The binder, an antibody Fv, covered a mostly helical patch on a DUF3343 domain-containing protein from Sedimentibacter. Two helices supplied a hydrophobic centre, bordered by polar side chains and by a loop carrying a lysine.

Target sequence: MVYYVLFNDVDNGMKLYNLLKSAKIAVTIAPAPREASKCCGISLLFKNKEDIPFIQECITNNNIEINKIFETESKINPKRDKFC

Starting design: VH: QVQLVQSGAEVKKPGASVKVSCKASGYTFTNHLMHWVRQAPGQGLEWMGYIYPKDGSTKYNEKFKGKATMTSDTSASTAYMELSSLRSDDTAVYYCARLQAKFFSLLYWGQGTTVTVSS VL: DIVMTQSPSTLSASVGDRVTITCKASQSDSSNIAWYQQKPGKAPKLLISDASTLQSGVPSRFSGSGSGTEFTLTISSLQPDDFATYFCQQFDKGRVTFGQGTKLEIK

Modelled complex:
């Protein structure tokens, strides 16, 4: 399973990314997956479910606006996947 | 006005268990992780883990897996930490603590609960 | 696992002295370092966040600096209230790690 934090704007996405990077949480900037309504935008990809509580605390305590946290299987083909 | 108020001191015999409580006020209890920190007599601080009251999920320091169980009661704004199969080296002061919003540092601390295990 | 090593373990000093306590992280170059003061029978008190940000209500004689793997807490002119044990702390990957502590004693 892999997890995405979805955003409606780049500024909130980058704010959360920088916070999690400073806390050394393993996250990657990625395009939103097709299964997530085919939105054209950035997301933060992470693999460790145990990071969700800390990530949610960061979001809440720093007034970061997100769309949602999305869970999916890691069967996405990186070479073929569309950006949304 | 954030306050963390812990239960009182406990004296236990080896093999017993103890449950320490930490009642929170002055903030939305479900929005923050509650950390637990141990300090043995004359020793430094050891992080034990945390609980996320929103969904009850936990993260433990490996050293305390199987020894400590963290739970919470959201209706009472109270976190709990239970120690099982107590031994004399579990004698310590146990703190609950909460991070501040930004710098990943523990700003808010309970007063500590002394647990003494003696034969 | 991150190891935080403080030095010295014990420091004897007089009122008015400038003292420096060092904290070394084994593998981190993060600035997520905090410093705490603890007096006997009391909970730790946060002094410094993010290596150098002074917590509200903490006297300006306390300062923090450092980056990478080495960080310092400095007390510019030691006062009687400053005799205590000091801990550094790092936050990494959802884990909190403390240094072993430095006991600051009156000479």
């Amino acid at each position: 399973m892999v997890y995405y934090v979805l955003f409606n704007d780049v500024d909130n996405g980058m704010k959360l990314y920088n916070l999690l990077k400073s806390a050394k949480i393993a996250v990657t900037i990625a395009p939103a997956p097709r299964e997530a309504s085919k939105c054209c935008g950035i997301s933060l990809l992470f693999k460790n479910k145990e990071d969700i509580p800390f990530i949610q605390e960061c979001i809440t305590n720093n007034n970061i606006e997100i769309n949602k946290i999305f869970e999916t299987e890691s069967k996405i083909n990186p070479k073929r996947d569309k950006f949304c | 006005q954030v306050q963390l108020v812990q239960s009182g001191a406990e004296v236990k015999k080896p093999g017993a268990s103890v449950k320490v409580s930490c009642k929170a006020s002055g903030y939305t209890f479900t929005n923050h992780l509650m950390h637990w920190v141990r300090q043995a007599p004359g020793q430094g601080l050891e992080w034990m883990g945390y609980i996320y009251p929103k969904d009850g999920s936990t993260k433990y320091n490996e050293k305390f897996k199987g020894k400590a169980t963290m739970t919470s009661d959201t209706s009472a704004s109270t976190a709990y930490m239970e120690l099982s199969s107590l031994r004399s080296d579990d004698t310590a002061v146990y703190y609950c603590a909460r991070l501040q919003a930004k710098f990943f540092s523990l700003l808010y601390w309970g007063q500590g609960t002394t647990v003494t295990v003696s034969s | 696992d991150i190891v935080m090593t403080q030095s010295p373990s014990t420091l004897s000093a007089s009122v008015g002295d400038r003292v420096t306590i060092t904290c070394k992280a084994s593998q981190s170059d993060s600035s997520n370092i905090a410093w705490y003061q603890q007096k006997p029978g009391k909970a730790p008190k946060l002094l410094i966040s993010d290596a150098s940000t002074l917590q509200s209500g903490v006297p300006s004689r306390f300062s923090g600096s450092g980056s990478g793997t080495e960080f310092t807490l400095t007390i510019s002119s030691l006062q009687p209230d400053d005799f205590a044990t000091y801990f550094c702390q790092q936050f990494d990957k959802g884990r909190v790690t403390f240094g072993q502590g430095t006991k600051l004693e009156i000479k």

Residues are numbered sequentially along each chain, not by an antibody scheme. All structures and binding effects here were model predictions, and experiments might show something different.

At the start, heavy Phe104 and light Phe91 covered the target's centre of Leu19, Ala23, Phe54 and Cys58. The heavy loops followed the target helix from Pro53 to Asn62, while the light loops met target Ser22, Ala23 and Lys24. Each mutant was made from the best design so far, called the template, and compared with it.

## Mutant 1: The central phenylalanines

Heavy Ser57 to Arg, heavy Phe104 to Ile and light Phe91 to Asn were expected to lower affinity sharply. Both rings had rested on target Ala23 and Phe54, and the mutant could not be placed confidently. Losing that hydrophobic cover was a plausible cause.

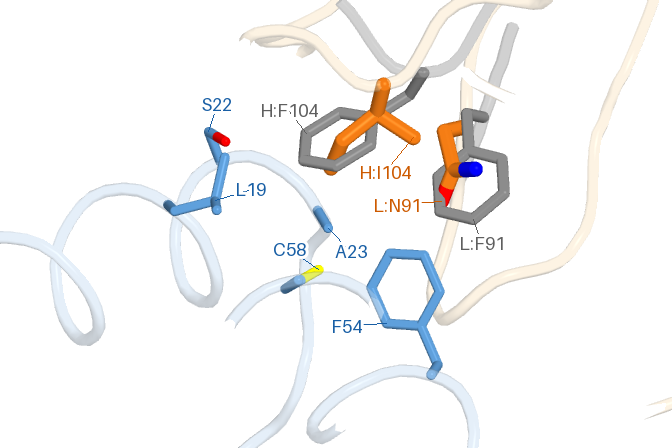
Heavy Phe104 to Ile and light Phe91 to Asn near target Ala23 and Phe54, with old side chains gray, new ones orange and target residues blue. Each close-up shows one of several predicted models, with close polar atoms joined by dashes; the text goes by what most predictions agree on, which may be fewer bonds.

## Mutant 2: Around the rim

For heavy Asn31 to Phe, heavy Tyr52 to Val and light Gly94 to Arg, the prediction was a setback. Tyr52 had lain against target Pro53 and hydrogen-bonded to Gln56. Valine is shorter and has no hydroxyl, although without a reliable pose its share of the loss was unclear.

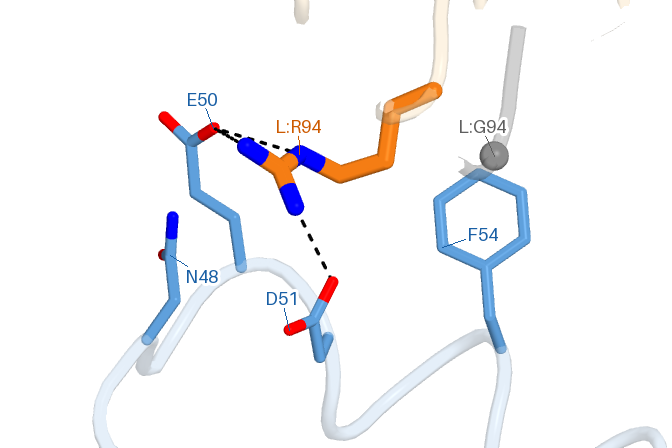
Light Gly94 to Arg near target Glu50, Asp51 and Phe54.

## Mutant 3: A hydroxyl and two leucines

With heavy Lys102 to Leu, heavy Phe104 to Tyr and light Asp92 to Leu, the predicted call was much weaker binding. No dependable structure emerged. Phe104 had sat among target Leu19, Ala23, Phe54 and Cys58, nonpolar surroundings that may have offered a hydroxyl no partner.

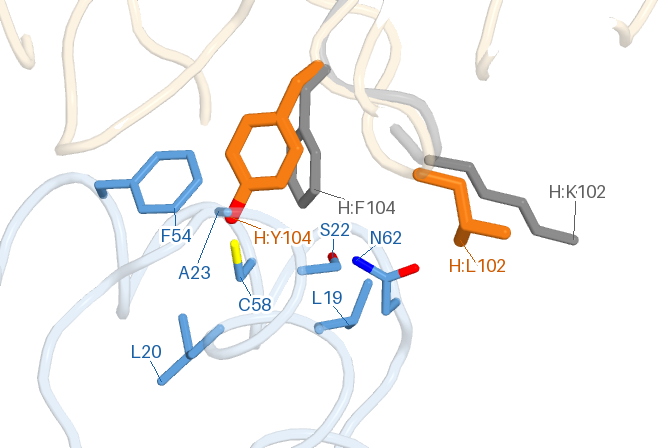
Heavy Phe104 to Tyr and Lys102 to Leu, overlaid on the template's pose near target Leu19, Phe54 and Asn62.

## Mutant 4: Charges and a tryptophan

For the mutant with heavy Leu33 to Arg, heavy Tyr52 to Ile, light Ser30 to Glu and light Lys93 to Trp, modelled affinity declined steeply. Leu33 had touched target Pro53, Phe54 and Glu57, while Lys93 had bonded backbone to backbone with target Ala23. Bulkier residues may have disturbed these close approaches, but the new geometry was uncertain.

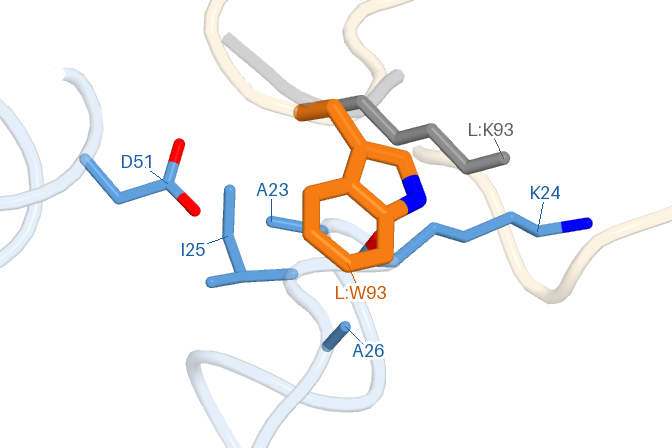
Light Lys93 to Trp, overlaid on the template's pose near target Ala23, Lys24 and Ile25.

## Mutant 5: Aromatic swaps

Heavy Tyr50 to Phe, light Phe91 to Tyr and light Gly94 to His were expected to weaken binding greatly. Phe91 had leaned on target Ala23 and Phe54, and Gly94 had grazed Ala23 and Ile25. Added polar bulk could have crowded this corner, though no trustworthy pose confirmed it.

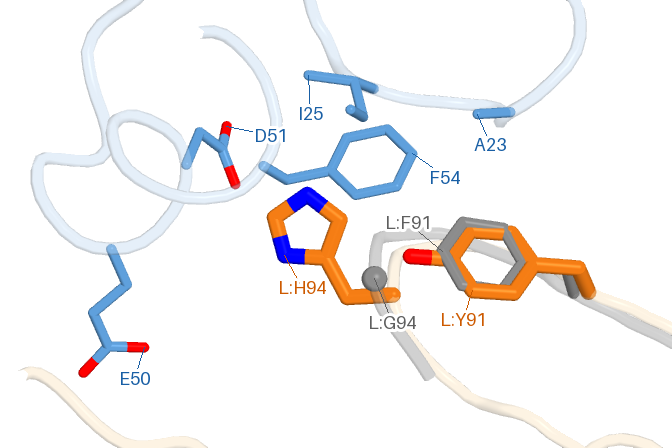
Light Gly94 to His and Phe91 to Tyr near target Ala23, Ile25 and Phe54.

## Mutant 6: Amides and a glycine

Heavy Ser57 to Asn, Leu99 to Gln and Phe104 to Asn, with light Asn32 to Gly, added up to a large predicted setback. The binding mode was unresolved. A small amide was probably a poor replacement for Phe104 on the hydrophobic centre, and glycine had no side chain to keep Asn32's hydrogen bond to the backbone of target Ser22.

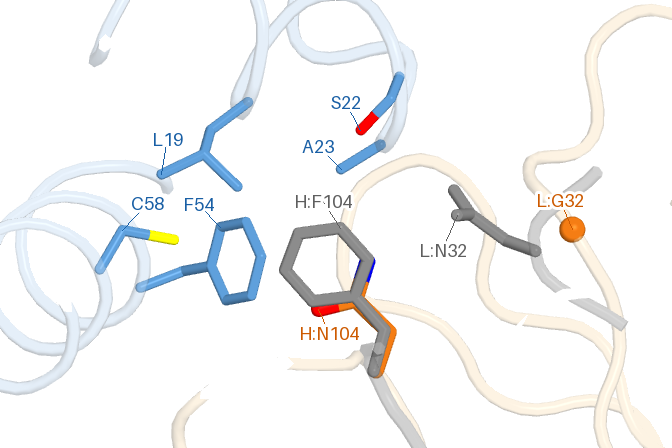
Heavy Phe104 to Asn and light Asn32 to Gly, overlaid on the template's pose near target Leu19, Ser22 and Phe54.

## Mutant 7: Across both helices

The predicted call on heavy Tyr52 to Leu, heavy Lys102 to Thr, light Asn32 to Pro and light Phe91 to Glu was reduced binding. The new contacts could not be established. Glutamate put a charge where a ring had met target Ala23 and Phe54, a likely cost, and proline lacked the amide that had reached target Ser22.

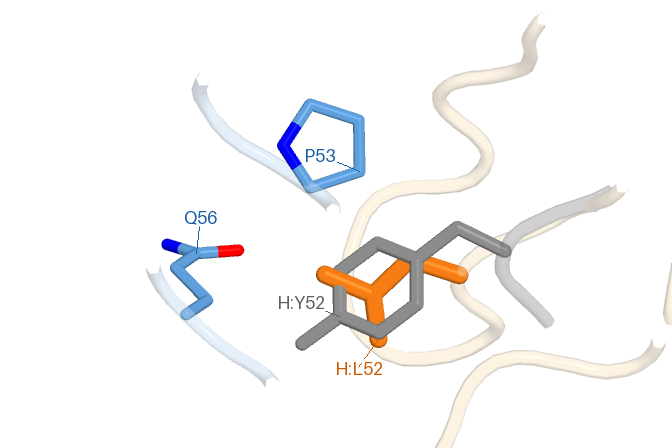
Heavy Tyr52 to Leu beside target Pro53 and Gln56.

## Mutant 8: Beside target Asn61

With heavy His32 to Tyr, heavy Ala101 to Leu and light Asp92 to Ser, computed affinity declined. His32 had hydrogen-bonded to target Asn61, which Ala101 also touched. Changing both neighbours may have upset that arrangement, but the pose was too uncertain to tell.

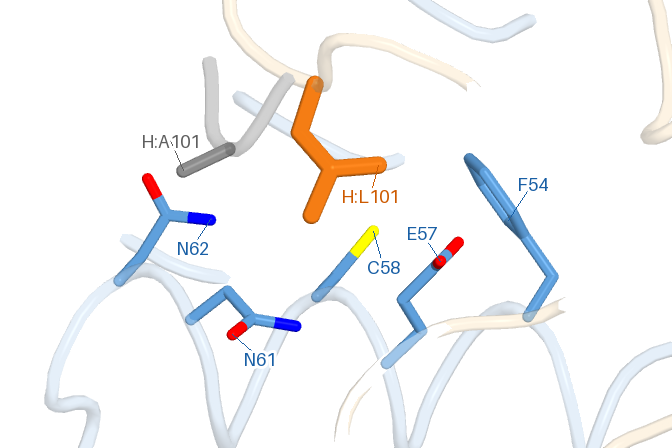
Heavy Ala101 to Leu near target Phe54, Cys58 and Asn61.

## Mutant 9: A tyrosine and two glutamines

Heavy His32 to Tyr, Ala101 to Gln and Lys102 to Gln were expected to lower affinity. Again there was no convincing pose. This mutant and the previous one both replaced the histidine bonded to target Asn61, so neither gave a clean reading of heavy position 101.

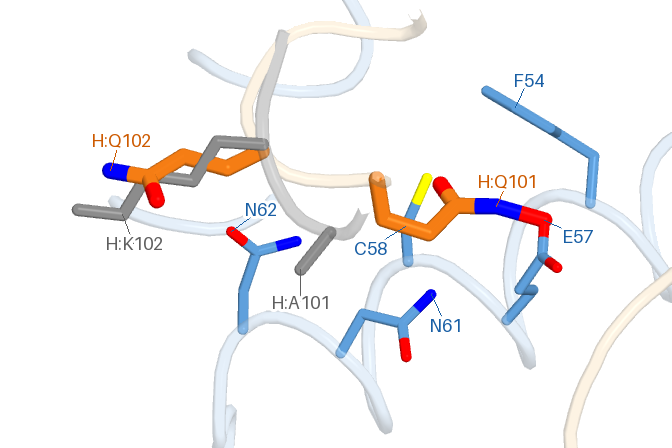
Heavy Ala101 to Gln and Lys102 to Gln near target Glu57, Asn61 and Asn62.

## Mutant 10: Methionine, threonine and leucine

For heavy Ala101 to Met, light Ser31 to Thr and light Phe91 to Leu, the prediction was an improvement, and all three entered the template. Alanine had touched target Asn61 and made a backbone hydrogen bond to Asn62. Methionine gave up that bond but stretched across Phe54, Glu57, Cys58 and Asn61, suggesting that a flexible, unbranched, nonpolar chain suited this helix face.

Leu91 kept the contacts with target Ala23 and Phe54, and Thr31 made no lasting contact. Elsewhere, heavy His32 settled against target Asn61 and light Gln90 gained a hydrogen bond to target Lys24. Methionine's contribution was not tested alone.

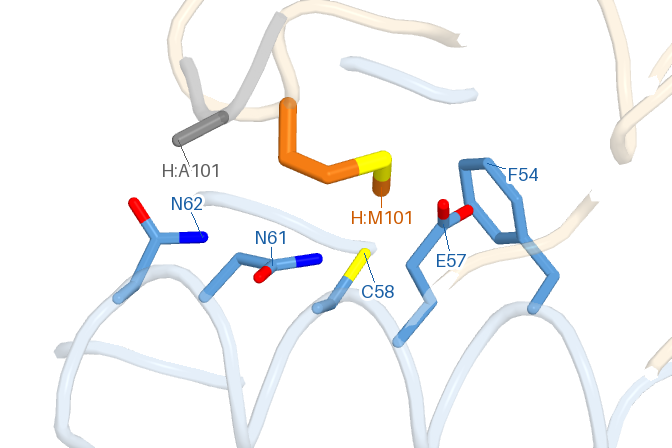
Heavy Ala101 to Met with target Phe54, Glu57, Cys58 and Asn61.

## Mutant 11: Two hydrogen-bonding sites

With heavy Tyr52 to Met, heavy Ser57 to Gly and light Asn32 to Gln, the predicted call was weaker binding. Met52 touched target Pro53 and Glu57 but lost tyrosine's packing and hydrogen bond with Gln56. Gln32 only brushed target Ser22, where asparagine had bonded to the backbone, and Gly57 stayed marginal. A new salt bridge from heavy Lys65 to target Glu50 apparently did not compensate.

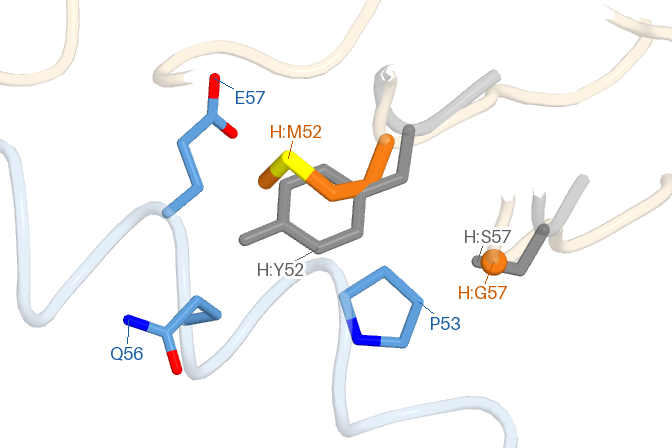
Heavy Tyr52 to Met and Ser57 to Gly near target Pro53, Gln56 and Glu57.

## Mutant 12: Three nonpolar residues

For the mutant with heavy Leu33 to Phe, light Ser30 to Leu and light Asp92 to Pro, predicted affinity fell a long way. In the template, Ser30 had hydrogen-bonded to the backbone of target Ser22, which a leucine side chain cannot do. The ring might also have crowded target Glu57, or proline bent the loop beside target Lys24, but no reliable structure separated these possibilities.

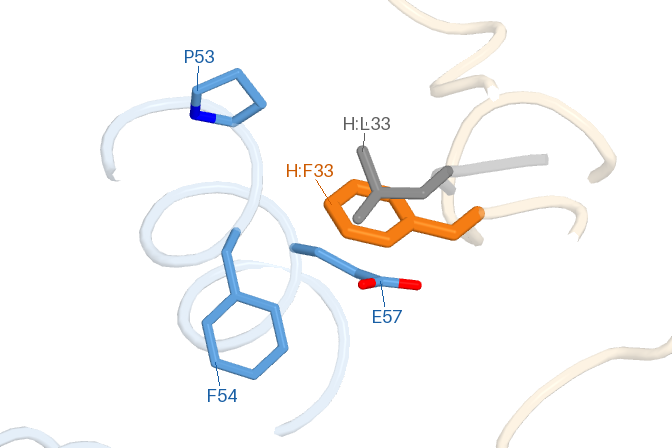
Heavy Leu33 to Phe near target Pro53, Phe54 and Glu57.

## Mutant 13: Along the first heavy loop

Heavy Asn31 to Ser, His32 to Ala, Leu33 to Phe and Ser57 to Val were expected to cut affinity severely. Ser31 let go of target Thr60, and Ala32 lost histidine's hold on target Asn61. Phe33 still lay against target Pro53, Phe54 and Glu57, but its backbone hydrogen bond to Glu57 was gone, perhaps because the ring held the loop away. Heavy Tyr52 shifted from target Gln56 to Glu57.

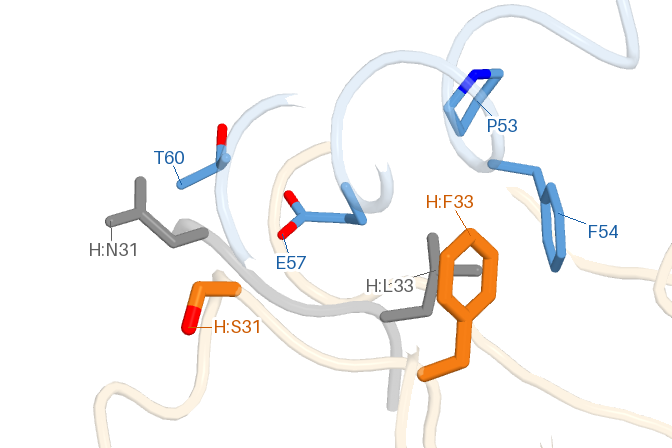
Heavy Leu33 to Phe and Asn31 to Ser near target Phe54, Glu57 and Thr60.

## Mutant 14: Alanine, arginine and serine

Heavy Leu33 to Ala, light Thr53 to Arg and light Asp92 to Ser amounted to a predicted improvement, and all were carried forward. Ala33 gave up leucine's packing but kept the backbone bond to target Glu57. Ser92 still touched target Lys24, and Arg53 had no stable partner on the target.

Heavy Tyr52 traded its hydrogen bond to target Gln56 for packing against Glu57, heavy Ser57 closed onto target Pro53, and heavy Met101 gained a backbone bond to target Asn62. The smaller residue at 33 may have let the heavy loops settle closer, though its effect was not isolated.

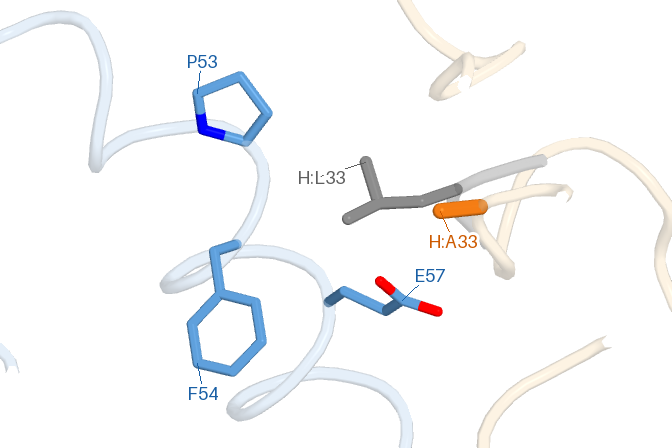
Heavy Leu33 to Ala beside target Pro53, Phe54 and Glu57.

## Mutant 15: Rearranging charges

The predicted call on heavy Asn31 to Ser, heavy Met101 to Lys, light Ser30 to Glu and light Lys93 to Tyr was greatly reduced binding. The complex could not be modelled with confidence. Lysine has methionine's reach, but its charge would probably be costly to bury against target Phe54 and Cys58.

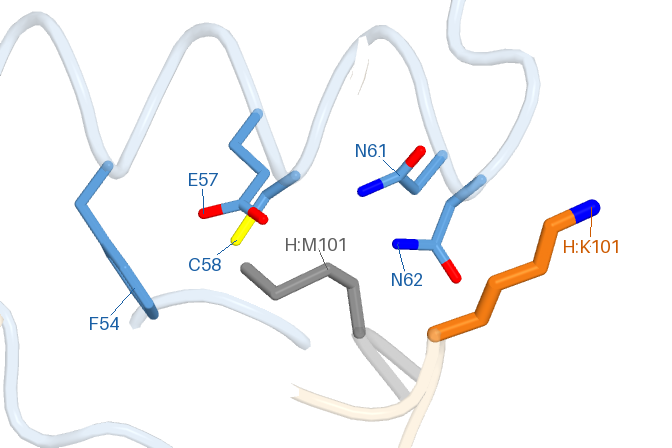
Heavy Met101 to Lys near target Phe54, Glu57 and Cys58.

## Mutant 16: At the margins

With heavy Gln100 to Asn, heavy Phe103 to Tyr, light Ser30 to Ile and light Val96 to Ala, modelled affinity improved, and this mutant became the template. Ile30 only skimmed target Lys24, and the other three positions had no persistent contact before or after, so direct contacts did not explain the gain.

The light loops may have shifted. Light Ser28 and Asp29 gained backbone hydrogen bonds to target Lys24, light Lys93 moved its packing from target Lys24 to Ile25, and light Leu91 released target Ala23.

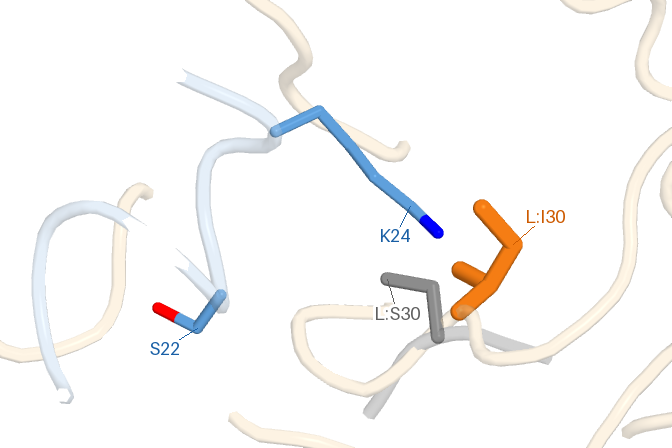
Light Ser30 to Ile near target Ser22 and Lys24.

## Mutant 17: An asparagine and two tyrosines

Heavy Lys102 to Asn, light Asp29 to Tyr and light Leu91 to Tyr were expected to lower affinity drastically. Asp29's backbone had bonded to target Lys24, and Leu91 had rested on target Phe54. The new pose was doubtful, but as in mutant 5, a tyrosine hydroxyl at light 91 may have been unwelcome on the hydrophobic centre.

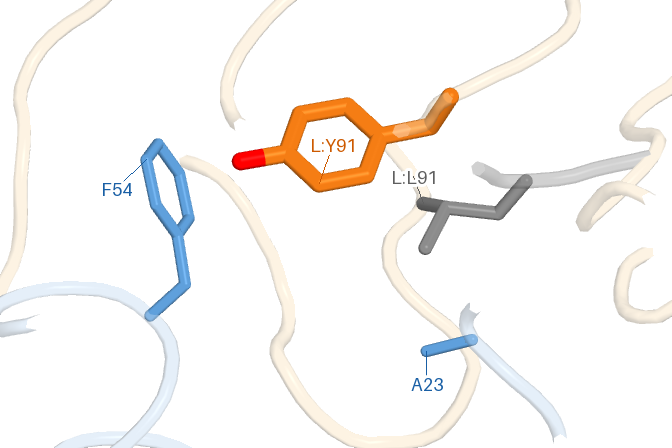
Light Leu91 to Tyr near target Ala23 and Phe54.

## The resulting design

Mutant 16 was the best overall, with a confidently modelled interface and far better predicted binding than the start. Its heavy chain carried Leu33 to Ala, Gln100 to Asn, Ala101 to Met and Phe103 to Tyr. Its light chain carried Ser30 to Ile, Ser31 to Thr, Thr53 to Arg, Phe91 to Leu, Asp92 to Ser and Val96 to Ala.

Final sequence: VH: QVQLVQSGAEVKKPGASVKVSCKASGYTFTNHAMHWVRQAPGQGLEWMGYIYPKDGSTKYNEKFKGKATMTSDTSASTAYMELSSLRSDDTAVYYCARLNMKYFSLLYWGQGTTVTVSS VL: DIVMTQSPSTLSASVGDRVTITCKASQSDITNIAWYQQKPGKAPKLLISDASRLQSGVPSRFSGSGSGTEFTLTISSLQPDDFATYFCQQLSKGRATFGQGTKLEIK

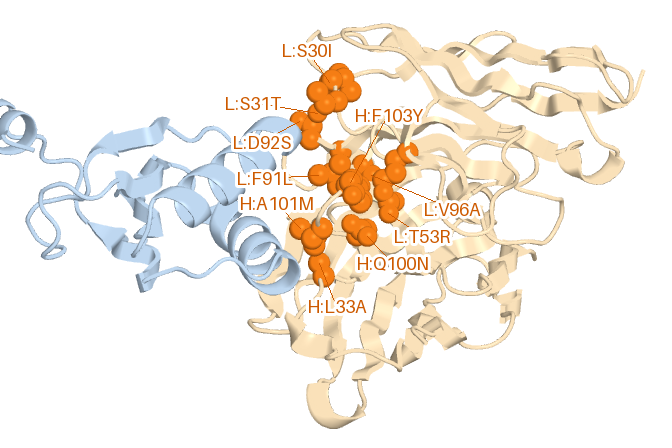
The final complex, with the target pale blue, the binder pale orange and side chains that differ from the start as orange spheres.

## What this target wanted

Substitutions always came in groups, so these preferences were inferences. Over the target's hydrophobic centre, the predictions favored nonpolar side chains: Phe at heavy 104, flexible Met at heavy 101, and Leu or Phe at light 91.

Around the centre, they favored a close fit with hydrogen bonds. That meant a small residue at heavy 33 with its backbone bonded to target Glu57, heavy Asn31 and His32 at target Thr60 and Asn61, and heavy Tyr52 across target Pro53, Gln56 and Glu57. Light Asn32 held target Ser22, while the backbones of light 28, 29 and 93 engaged target Lys24 and Ala23.

The predictions argued against polar or charged groups at the three central positions, even a tyrosine hydroxyl. They also disfavored bulky Phe or Arg at heavy 33, aliphatic replacements for the rings at heavy 52 and 104, and losing the hydrogen-bonding side chain at position 32 of either antibody chain.